# Side-chain preferences of a minibinder against an Asgard FMN reductase-like protein

This site posed a mixed chemical problem: aromatic and aliphatic side chains, which favor burial, lay beside acidic and basic ones, which need water or polar partners. It belonged to an NADPH-dependent FMN reductase-like domain-containing protein from the Asgard group, and the binder was a 79-residue minibinder. All structures, and every verdict on a mutation, came from computation rather than measurement.

Target sequence: MKEVYILSAIILNGSLKGHDQMLFIQETLEEELKNIEISFESIILHQQNIKHCLGCFRCWDTTPGICSMVKDDDAEGIKEKIIKSELVIFLTPLTFGGYSSELKKIIERMLGLLQPGFTRKSGESHHLKRYERYPSLLAVATTENLDEEEIQIFNTLIDRHSRNFYPPKYKAEVFLKKEEEGKVRDRLRELVIDMELKK

Starting binder sequence: MHLVRLDEEFALKLLRVARRFLERGEADDSDFLLLLEYMHDYFVDEGKDPRKVEEIAEKLRKGEITGLQAVEMLFELFQ

Co-folded model of the target and the binder:
């Protein structure tokens, strides 16, 4: 069905309510995606009704892939769009290197995109796939000042997310909020091209 | 565990970054509430009692302590 074909990209904007921390970056990414004729949808997370994950794990066994404990919110529809996309883009201001609260909420709800259980390789375990493929990941953050440990925290979060969610490609990038707009645009263009999206 | 867990080194790194930002006046209440969420998650994931983190969060919300005082209290939980 044409209505169920895969989106090329989904942008998850984790800006906090009353702040426009990621607006320039979101608009720039949208422009670059348009320029290469990639379909996309942008979601400003604080404008959605997203409730916290309860940590019950029912989406792993009782209702595989579906949250049965939180039924009157927007997270399930967003999860469906994520798995149908070739690329998911996380946009977040950094909070001591971590995701914003708005982004963290949806990431925690993404547990249902994995299966219970794990594979073992070299004594390490990670979750089994629920789907044949997962989107690539581009994570873009802003911070007021460069702090080496803050950047390491963000990179660690993205690396660990990637070990669980099987992106064919992933990249994390942090910009200073004061960074010159032309430089940010040039870098975002490179990052989008590097994801090698199919039209 | 079903997920890759955040370890003590990660939690301490978060606290060090938070302390630096608070000492420089570069953090606000929303930043600090998120730090408390990460600390709460770390304690729950490690099978530790998160009530001390919840108590610190409550004192901060009531204005009984500063953000720096809360960070120092969080560091003490790792002793």
């Amino acid at each position: 069905m044409k209505e169920v074909y895969i989106l090329s990209a989904i942008i998850l904007n984790g800006s906090l309510k009353g702040h426009d921390q990621m607006l320039f970056i979101q608009e720039t990414l949208e422009e670059e995606l348009k320029n290469i004729e990639i379909s996309f949808e942008s979601i400003i997370l604080h404008q959605q009704n997203i409730k916290h994950c309860l940590g019950c794990f029912r989406c792993w066994d009782t209702t595989p892939g579906i949250c049965s404990m939180v039924k009157d919110d927007d997270a399930e529809g967003i999860k469906e769009k994520i798995i149908k996309s070739e690329l998911v883009i996380f946009l977040t201001p950094l909070t001591f290197g971590g995701y914003s609260s708005e982004l963290k909420k949806i990431i925690e709800r993404m547990l249902g995109l994995l299966q219970p259980g794990f594979t073992r390789k070299s004594g390490e375990s990670h979750h089994l796939k629920r789907y044949e493929r997962y989107p690539s990941l581009l994570a873009v953050a802003t911070t007021e000042n460069l702090d080496e440990e803050e950047i390491q925290i963000f990179n660690t979060l993205i690396d660990r997310h990637s070990r669980n969610f099987y992106p064919p490609k992933y990249k994390a990038e942090v910009f200073l909020k004061k960074e010159e707009e032309g430089k940010v645009r040039d870098r975002l263009r490179e990052l989008v091209i590097d994801m090698e999206l199919k039209k | 565990m079903h997920l890759v867990r955040l370890d003590e080194e990660f939690a301490l790194k978060l606290l060090r970054v938070a302390r630096r930002f608070l000492e420089r006046g570069e953090a606000d209440d929303s930043d600090f509430l998120l730090l408390l969420e990460y600390m709460h998650d770390y304690f729950v994931d490690e099978g530790k009692d998160p009530r001390k983190v919840e108590e610190i969060a409550e004192k901060l919300r009531k204005g009984e302590i500063t953000g720096l005082q809360a960070v120092e209290m969080l560091f003490e939980l790792f002793q």

Each step mutated the incumbent, the top-ranked binder at that point, and was compared with it. Mutations were carried forward only where stated. Residues belong to the binder unless identified as the target's.

## The N-terminal loop, helix 1 and the supporting scaffold

Step 1, p.Val4Ser+p.Arg20Tyr, replaced a loop valine that rested against target Arg160 and a helix 1 arginine that formed salt bridges with target Asp147 and Glu149. The pair was predicted to impair binding severely. The variant could not be placed reliably on the target, so its contacts were unknown, although lost charge pairing was a plausible cause.

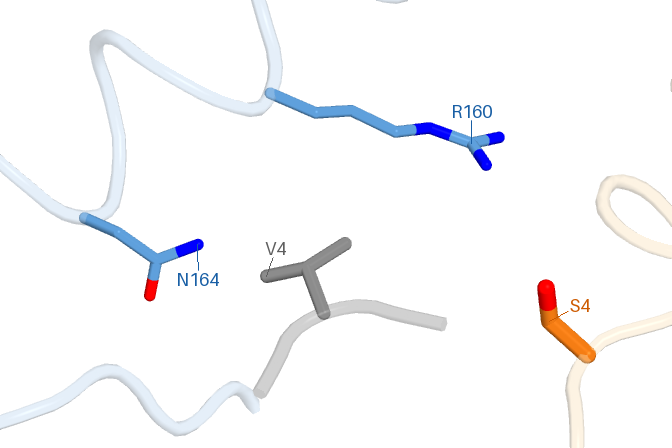
Mutation p.Val4Ser, overlaid on the earlier pose near target Arg160 and Asn164, with the old side chain gray, the new one orange and target residues blue. In every panel, a dashed line is a polar contact in that particular model; the description keeps to bonds found in a majority of the models.

Step 2, p.Lys13Gly+p.Leu14Met, altered helix 1. Lys13 had contacted target Glu149 and Ile153 and hydrogen-bonded to target Gln152, while Leu14 lay against target Phe96 and Ile153. The variant was predicted to bind more tightly and became the incumbent. Gly13 made little contact, Met14 retained target Ile153, and Met1 and Leu3 gained target Phe57 and Met110, respectively. Flexible methionine may have fitted better, but neither mutation was tested alone.

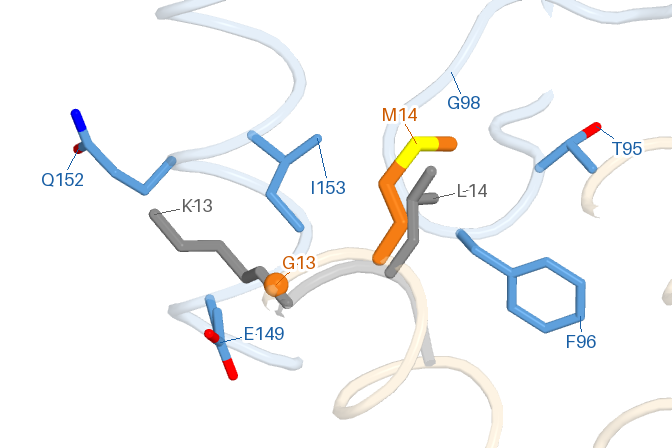
Mutations p.Lys13Gly+p.Leu14Met with target Phe96, Glu149, Gln152 and Ile153.

Step 3, p.Leu74Ser, changed a helix 4 residue that had no persistent target contact. It was superior by the score and was carried forward. Ser74 was equally uninvolved, yet His2 gained target Glu108, and Val4 moved from target Leu157, Arg160 and His161 to target Tyr99 and Lys104. No direct contact explained the gain.

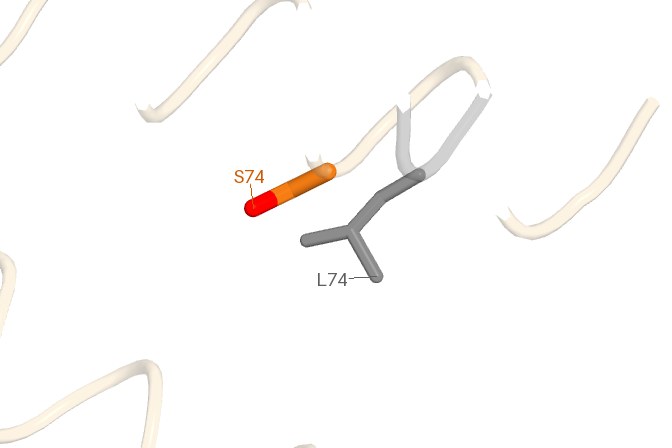
Mutation p.Leu74Ser, with no target residue near enough to draw.

## The acidic patch and the surface around target Phe96

In step 4, p.Arg16Glu+p.Glu37Arg reversed two charges. Arg16 had paired with target Glu149, whereas Glu37 in helix 2 only grazed target Ser101. The mutations were predicted to destabilize the complex greatly. Arg37 hydrogen-bonded to target His52, but Glu16 scarcely reached target Glu149, suggesting that repulsion had replaced a useful attraction.

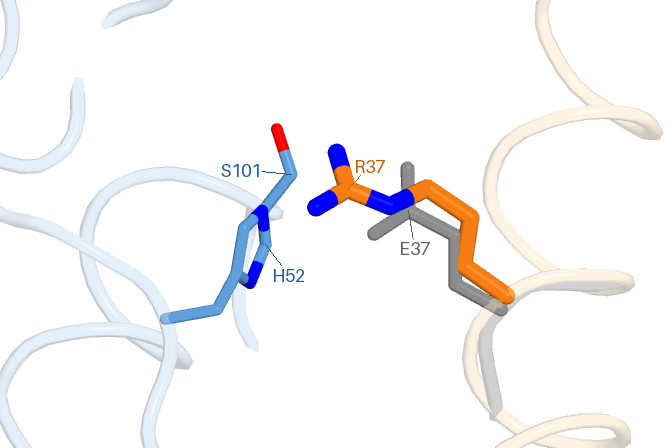
Mutation p.Glu37Arg with target His52 and Ser101.

Step 5, p.Arg20Asp+p.Leu35Met, exchanged the arginine bridging target Asp147 and Glu149 and a helix 2 leucine touching target Phe96. This variant was far inferior by the score. Met35 kept the aromatic contact, while Asp20 found no lasting partner. Together with step 1, this suggested that the acidic patch favored a cation at position 20, although both steps included a second mutation.

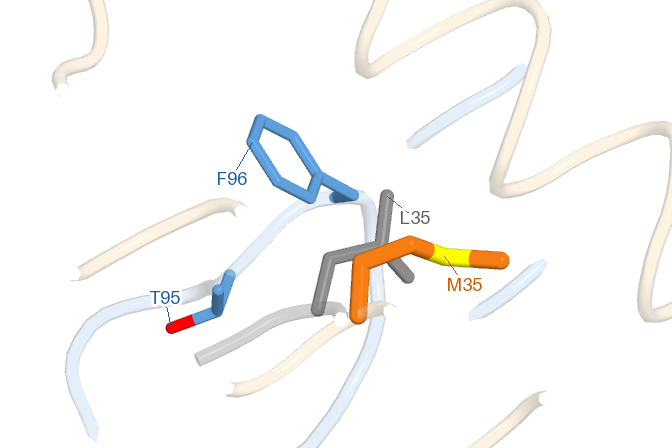
Mutation p.Leu35Met with target Thr95 and Phe96.

Step 6, p.Ala18Ile, enlarged a helix 1 side chain adjoining target Phe96. Predicted binding was essentially unchanged. Ile18 met the same ring, which Leu34 gained and Ala27 lost, so the added bulk apparently just redistributed the packing.

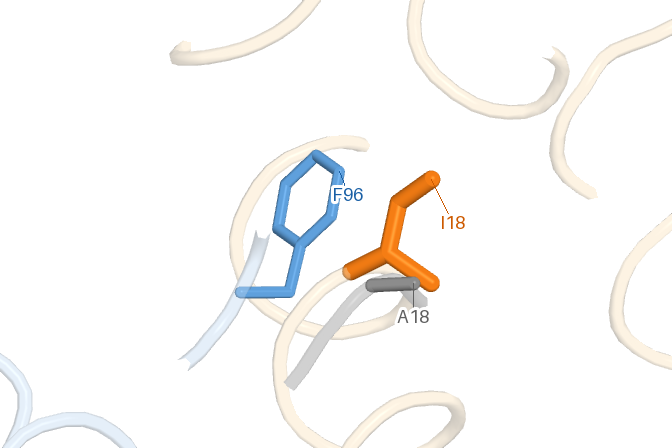
Mutation p.Ala18Ile beside target Phe96.

Step 7, p.Met14Ile, replaced the methionine lying against target Ile153. The variant was predicted to bind much more weakly. Ile14 preserved that contact, but His2 lost target Glu108, and Val4 lost target Tyr99 and Lys104. Isoleucine branches next to the backbone and may have fitted poorly where an unbranched chain could adapt.

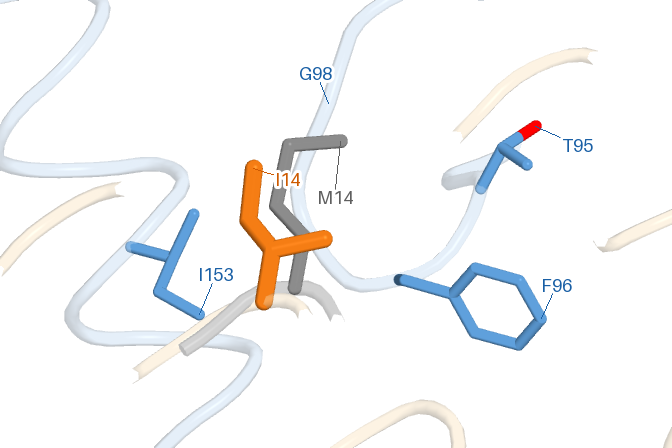
Mutation p.Met14Ile with target Thr95, Phe96, Gly98 and Ile153.

## The rim near target Asn145 and the face of helix 2

Step 8 introduced p.Glu26Leu+p.Glu37Tyr. Loop residue Glu26 had hydrogen-bonded to target Asn145, and Glu37 had brushed target Ser101. The combination was predicted to impair binding. Leu26 touched target Asn145 without the hydrogen bond, and Tyr37 hardly reached target Cys53, so a polar interaction may have been surrendered for little new packing.

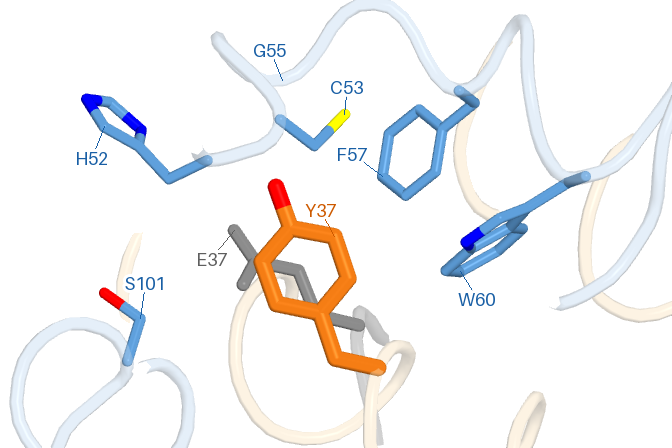
Mutation p.Glu37Tyr with target His52, Cys53, Phe57, Trp60 and Ser101.

Step 9, p.Phe21Lys, removed a helix 1 ring that lay against target Phe96, Asp147 and Glu150. The variant was comparable by the score. Lys21 retained target Phe96, formed a salt bridge with target Glu150, and hydrogen-bonded to target Thr143 and the backbone of target Asn145. These gains may have been offset by the cost of desolvating a charge and by the loss of the Glu26 hydrogen bond.

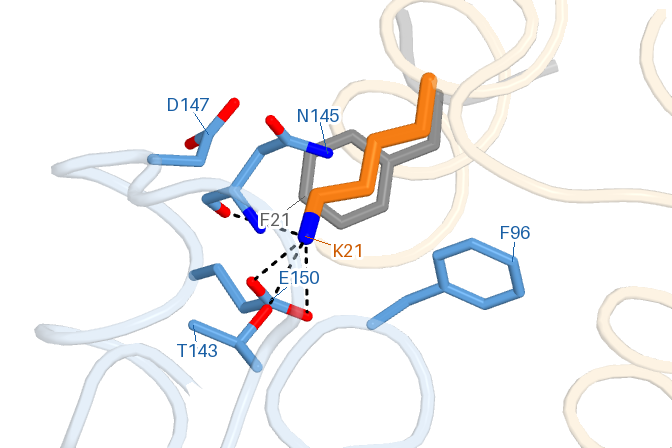
Mutation p.Phe21Lys with target Phe96, Thr143, Asn145, Asp147 and Glu150.

Step 10, p.Arg5Lys+p.Glu26Leu, changed loop residues that hydrogen-bonded to target Arg160 and Asn145, respectively. Binding was predicted to be preserved. Lys5 kept its bond, as suits an interaction made through the backbone, while Leu26 again offered only packing. Tolerance of Leu26 here made Tyr37 the likelier liability in step 8.

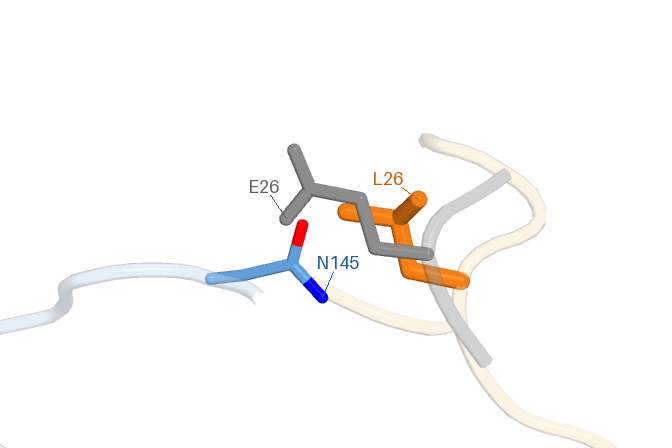
Mutation p.Glu26Leu beside target Asn145.

Step 11, p.Phe21Arg+p.Glu37Asp, replaced the ring contacting target Phe96, Asp147 and Glu150 and shortened the glutamate near target Ser101. The predicted stability of the complex stayed about the same. Arg21 reproduced the polar contacts of Lys21, and Asp37 had no consistent partner. Position 21 thus seemed to accept either a ring or a long cation, both able to cover target Phe96.

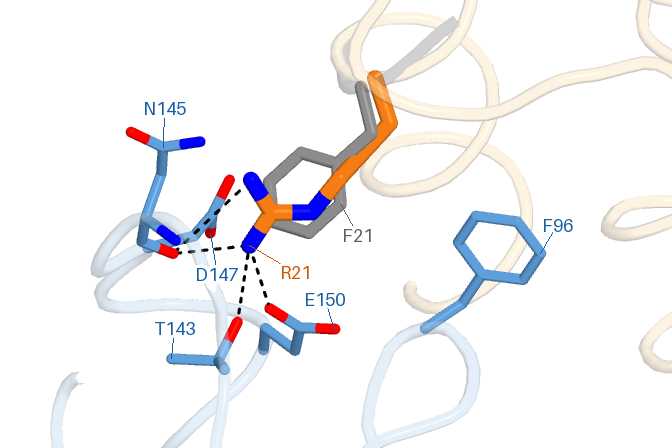
Mutation p.Phe21Arg with target Phe96, Thr143, Asn145, Asp147 and Glu150.

Step 12 combined p.Glu26Arg+p.Tyr38His. Glu26 had bonded to target Asn145, while Tyr38 in helix 2 lay against target Gly98 and Lys104 and hydrogen-bonded to the backbone of target Tyr99. The variant was predicted to bind more weakly. Arg26 kept only packing on target Asn145, and His38 retained the backbone bond but lost target Gly98. Because position 26 had tolerated leucine, the smaller ring was a reasonable suspect, though arginine could also have contributed.

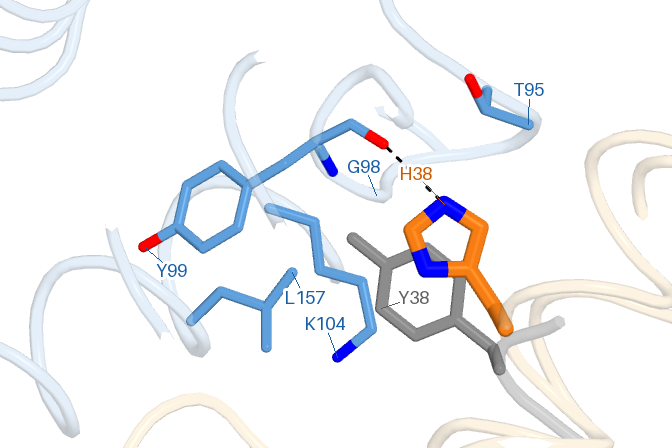
Mutation p.Tyr38His with target Gly98, Tyr99 and Lys104.

Step 13, p.Asp31Ala, trimmed a helix 2 residue bordering target Phe96. It was neutral by the score. Ala31 maintained the contact, implying that the carboxylate had added little.

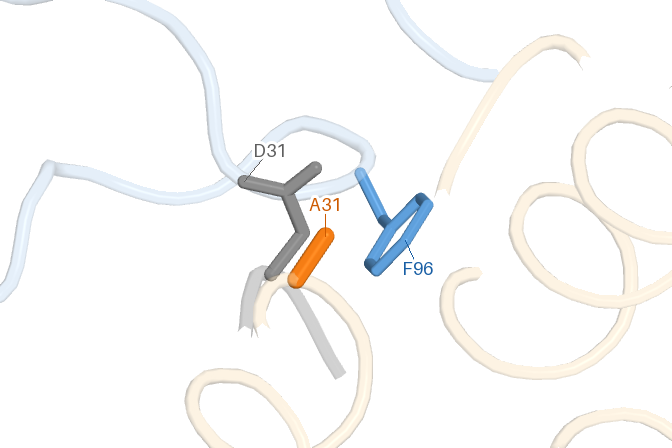
Mutation p.Asp31Ala beside target Phe96.

## Helix 1 along the target helix bearing Ile153

Step 14, p.Gly13Arg+p.Phe32Ser, altered two marginal contacts, Gly13 with target Glu149 and Ile153, and Phe32 of helix 2 with target Phe96. Little change in binding was predicted. Arg13 settled against both neighbors of the glycine, and Ser32 remained peripheral. A long side chain at position 13 therefore appeared optional.

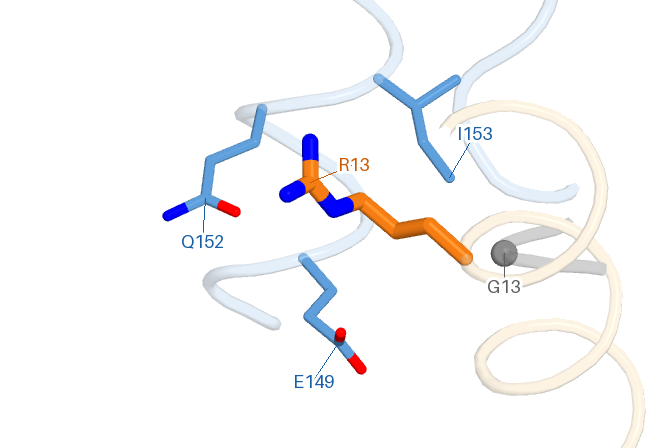
Mutation p.Gly13Arg with target Glu149, Gln152 and Ile153.

Step 15, p.Met14His, put a polar ring in place of the methionine touching target Ile153. It was predicted to destabilize the complex. His14 hydrogen-bonded to the backbone of target Phe96 and contacted target Gly97, but both it and Phe10 lost target Ile153. The new bond probably did not repay the lost nonpolar packing.

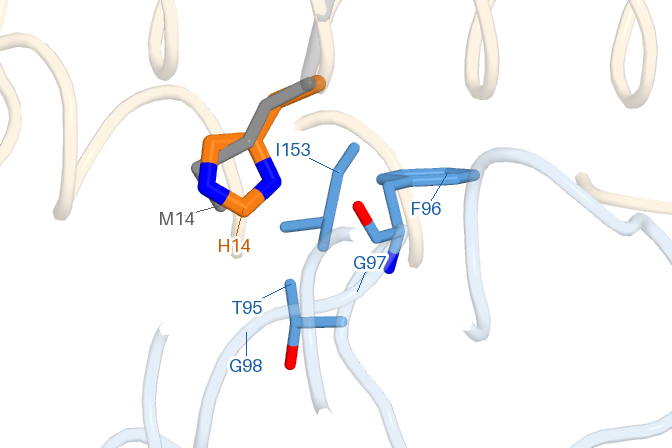
Mutation p.Met14His with target Phe96, Gly97 and Ile153.

Step 16, p.Phe10Asp+p.Ala11Ile, changed the beginning of helix 1. Phe10 had spanned target Ile153, Thr156, Leu157 and Arg160, whereas Ala11 had no regular target partner. The pair was predicted to improve binding and entered the incumbent. Asp10 formed a salt bridge with target Arg160, Leu6 gained target Leu157, and Met14 gained target Phe96. Charge pairing may have helped, although Ile11, still without a steady target contact, could have acted through the binder's own fold.

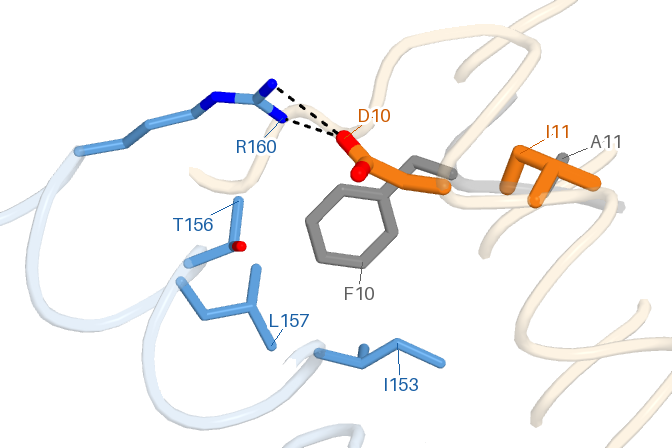
Mutations p.Phe10Asp+p.Ala11Ile with target Ile153, Thr156, Leu157 and Arg160.

Step 17 introduced p.Val17Ala+p.Asp41Met. Val17 had nestled among target Phe96, Glu149 and Glu150, and Asp41 in helix 2 had paired with target Lys104 near the like charge of target Glu108. The variant was inferior by the score. Ala17 only skimmed the valine's partners, and Met41 lay against target Lys104, which now paired with Glu37. Reduced packing, loss of the Asp41 salt bridge, or both could have been responsible.

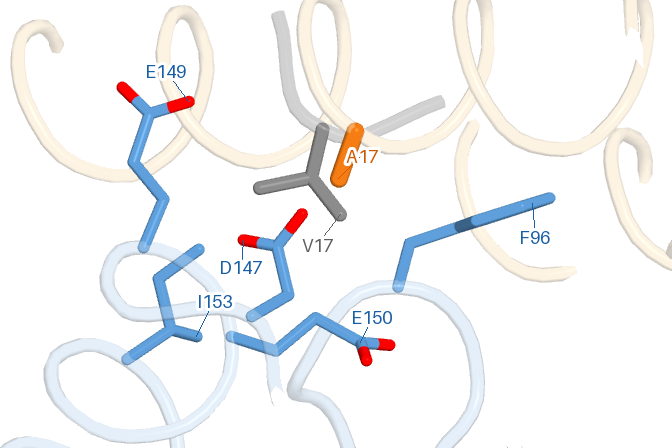
Mutation p.Val17Ala with target Phe96, Asp147, Glu149, Glu150 and Ile153.

## The assembled interface

The best design overall came from step 16 and carried p.Phe10Asp+p.Ala11Ile+p.Lys13Gly+p.Leu14Met+p.Leu74Ser. It was far superior to the starting binder by the score, and its interface was modelled with confidence.

Final binder sequence: MHLVRLDEEDILGMLRVARRFLERGEADDSDFLLLLEYMHDYFVDEGKDPRKVEEIAEKLRKGEITGLQAVEMSFELFQ

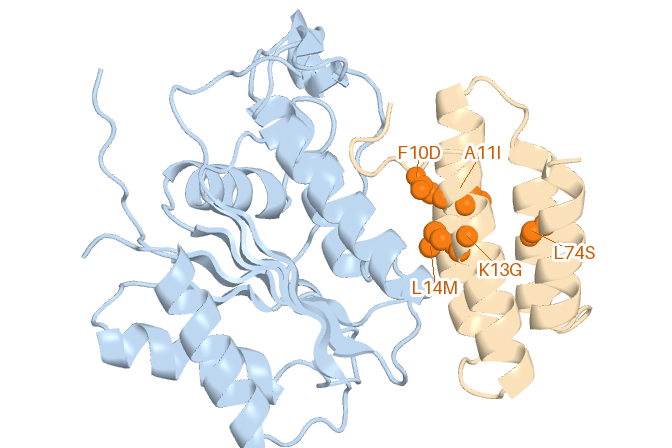
The final complex, with the target pale blue, the binder pale orange and side chains differing from the start as orange spheres.

The predictions favored a nonpolar center around target Phe96 and Ile153, supplied by Met14, Val17, Ala18, Phe21 and Leu35, with Tyr38 reaching the adjacent target backbone. Complementary charges flanked it: Arg16 and Arg20 faced the acidic patch of target Asp147 and Glu149, Asp7 and Asp10 faced target Arg160, and Asp41 faced target Lys104. In the N-terminal loop, Leu3 and Val4 added nonpolar packing and backbone hydrogen bonds to target Glu108.

The predictions tolerated isoleucine at position 18, lysine or arginine at 21, and alanine at 31. They disfavored a β-branched or polar residue at 14 and, on evidence from paired mutations only, an acid at 16, loss of arginine at 20, smaller side chains at 17 or 38, bulky ones at 37, and loss of the acid at 41.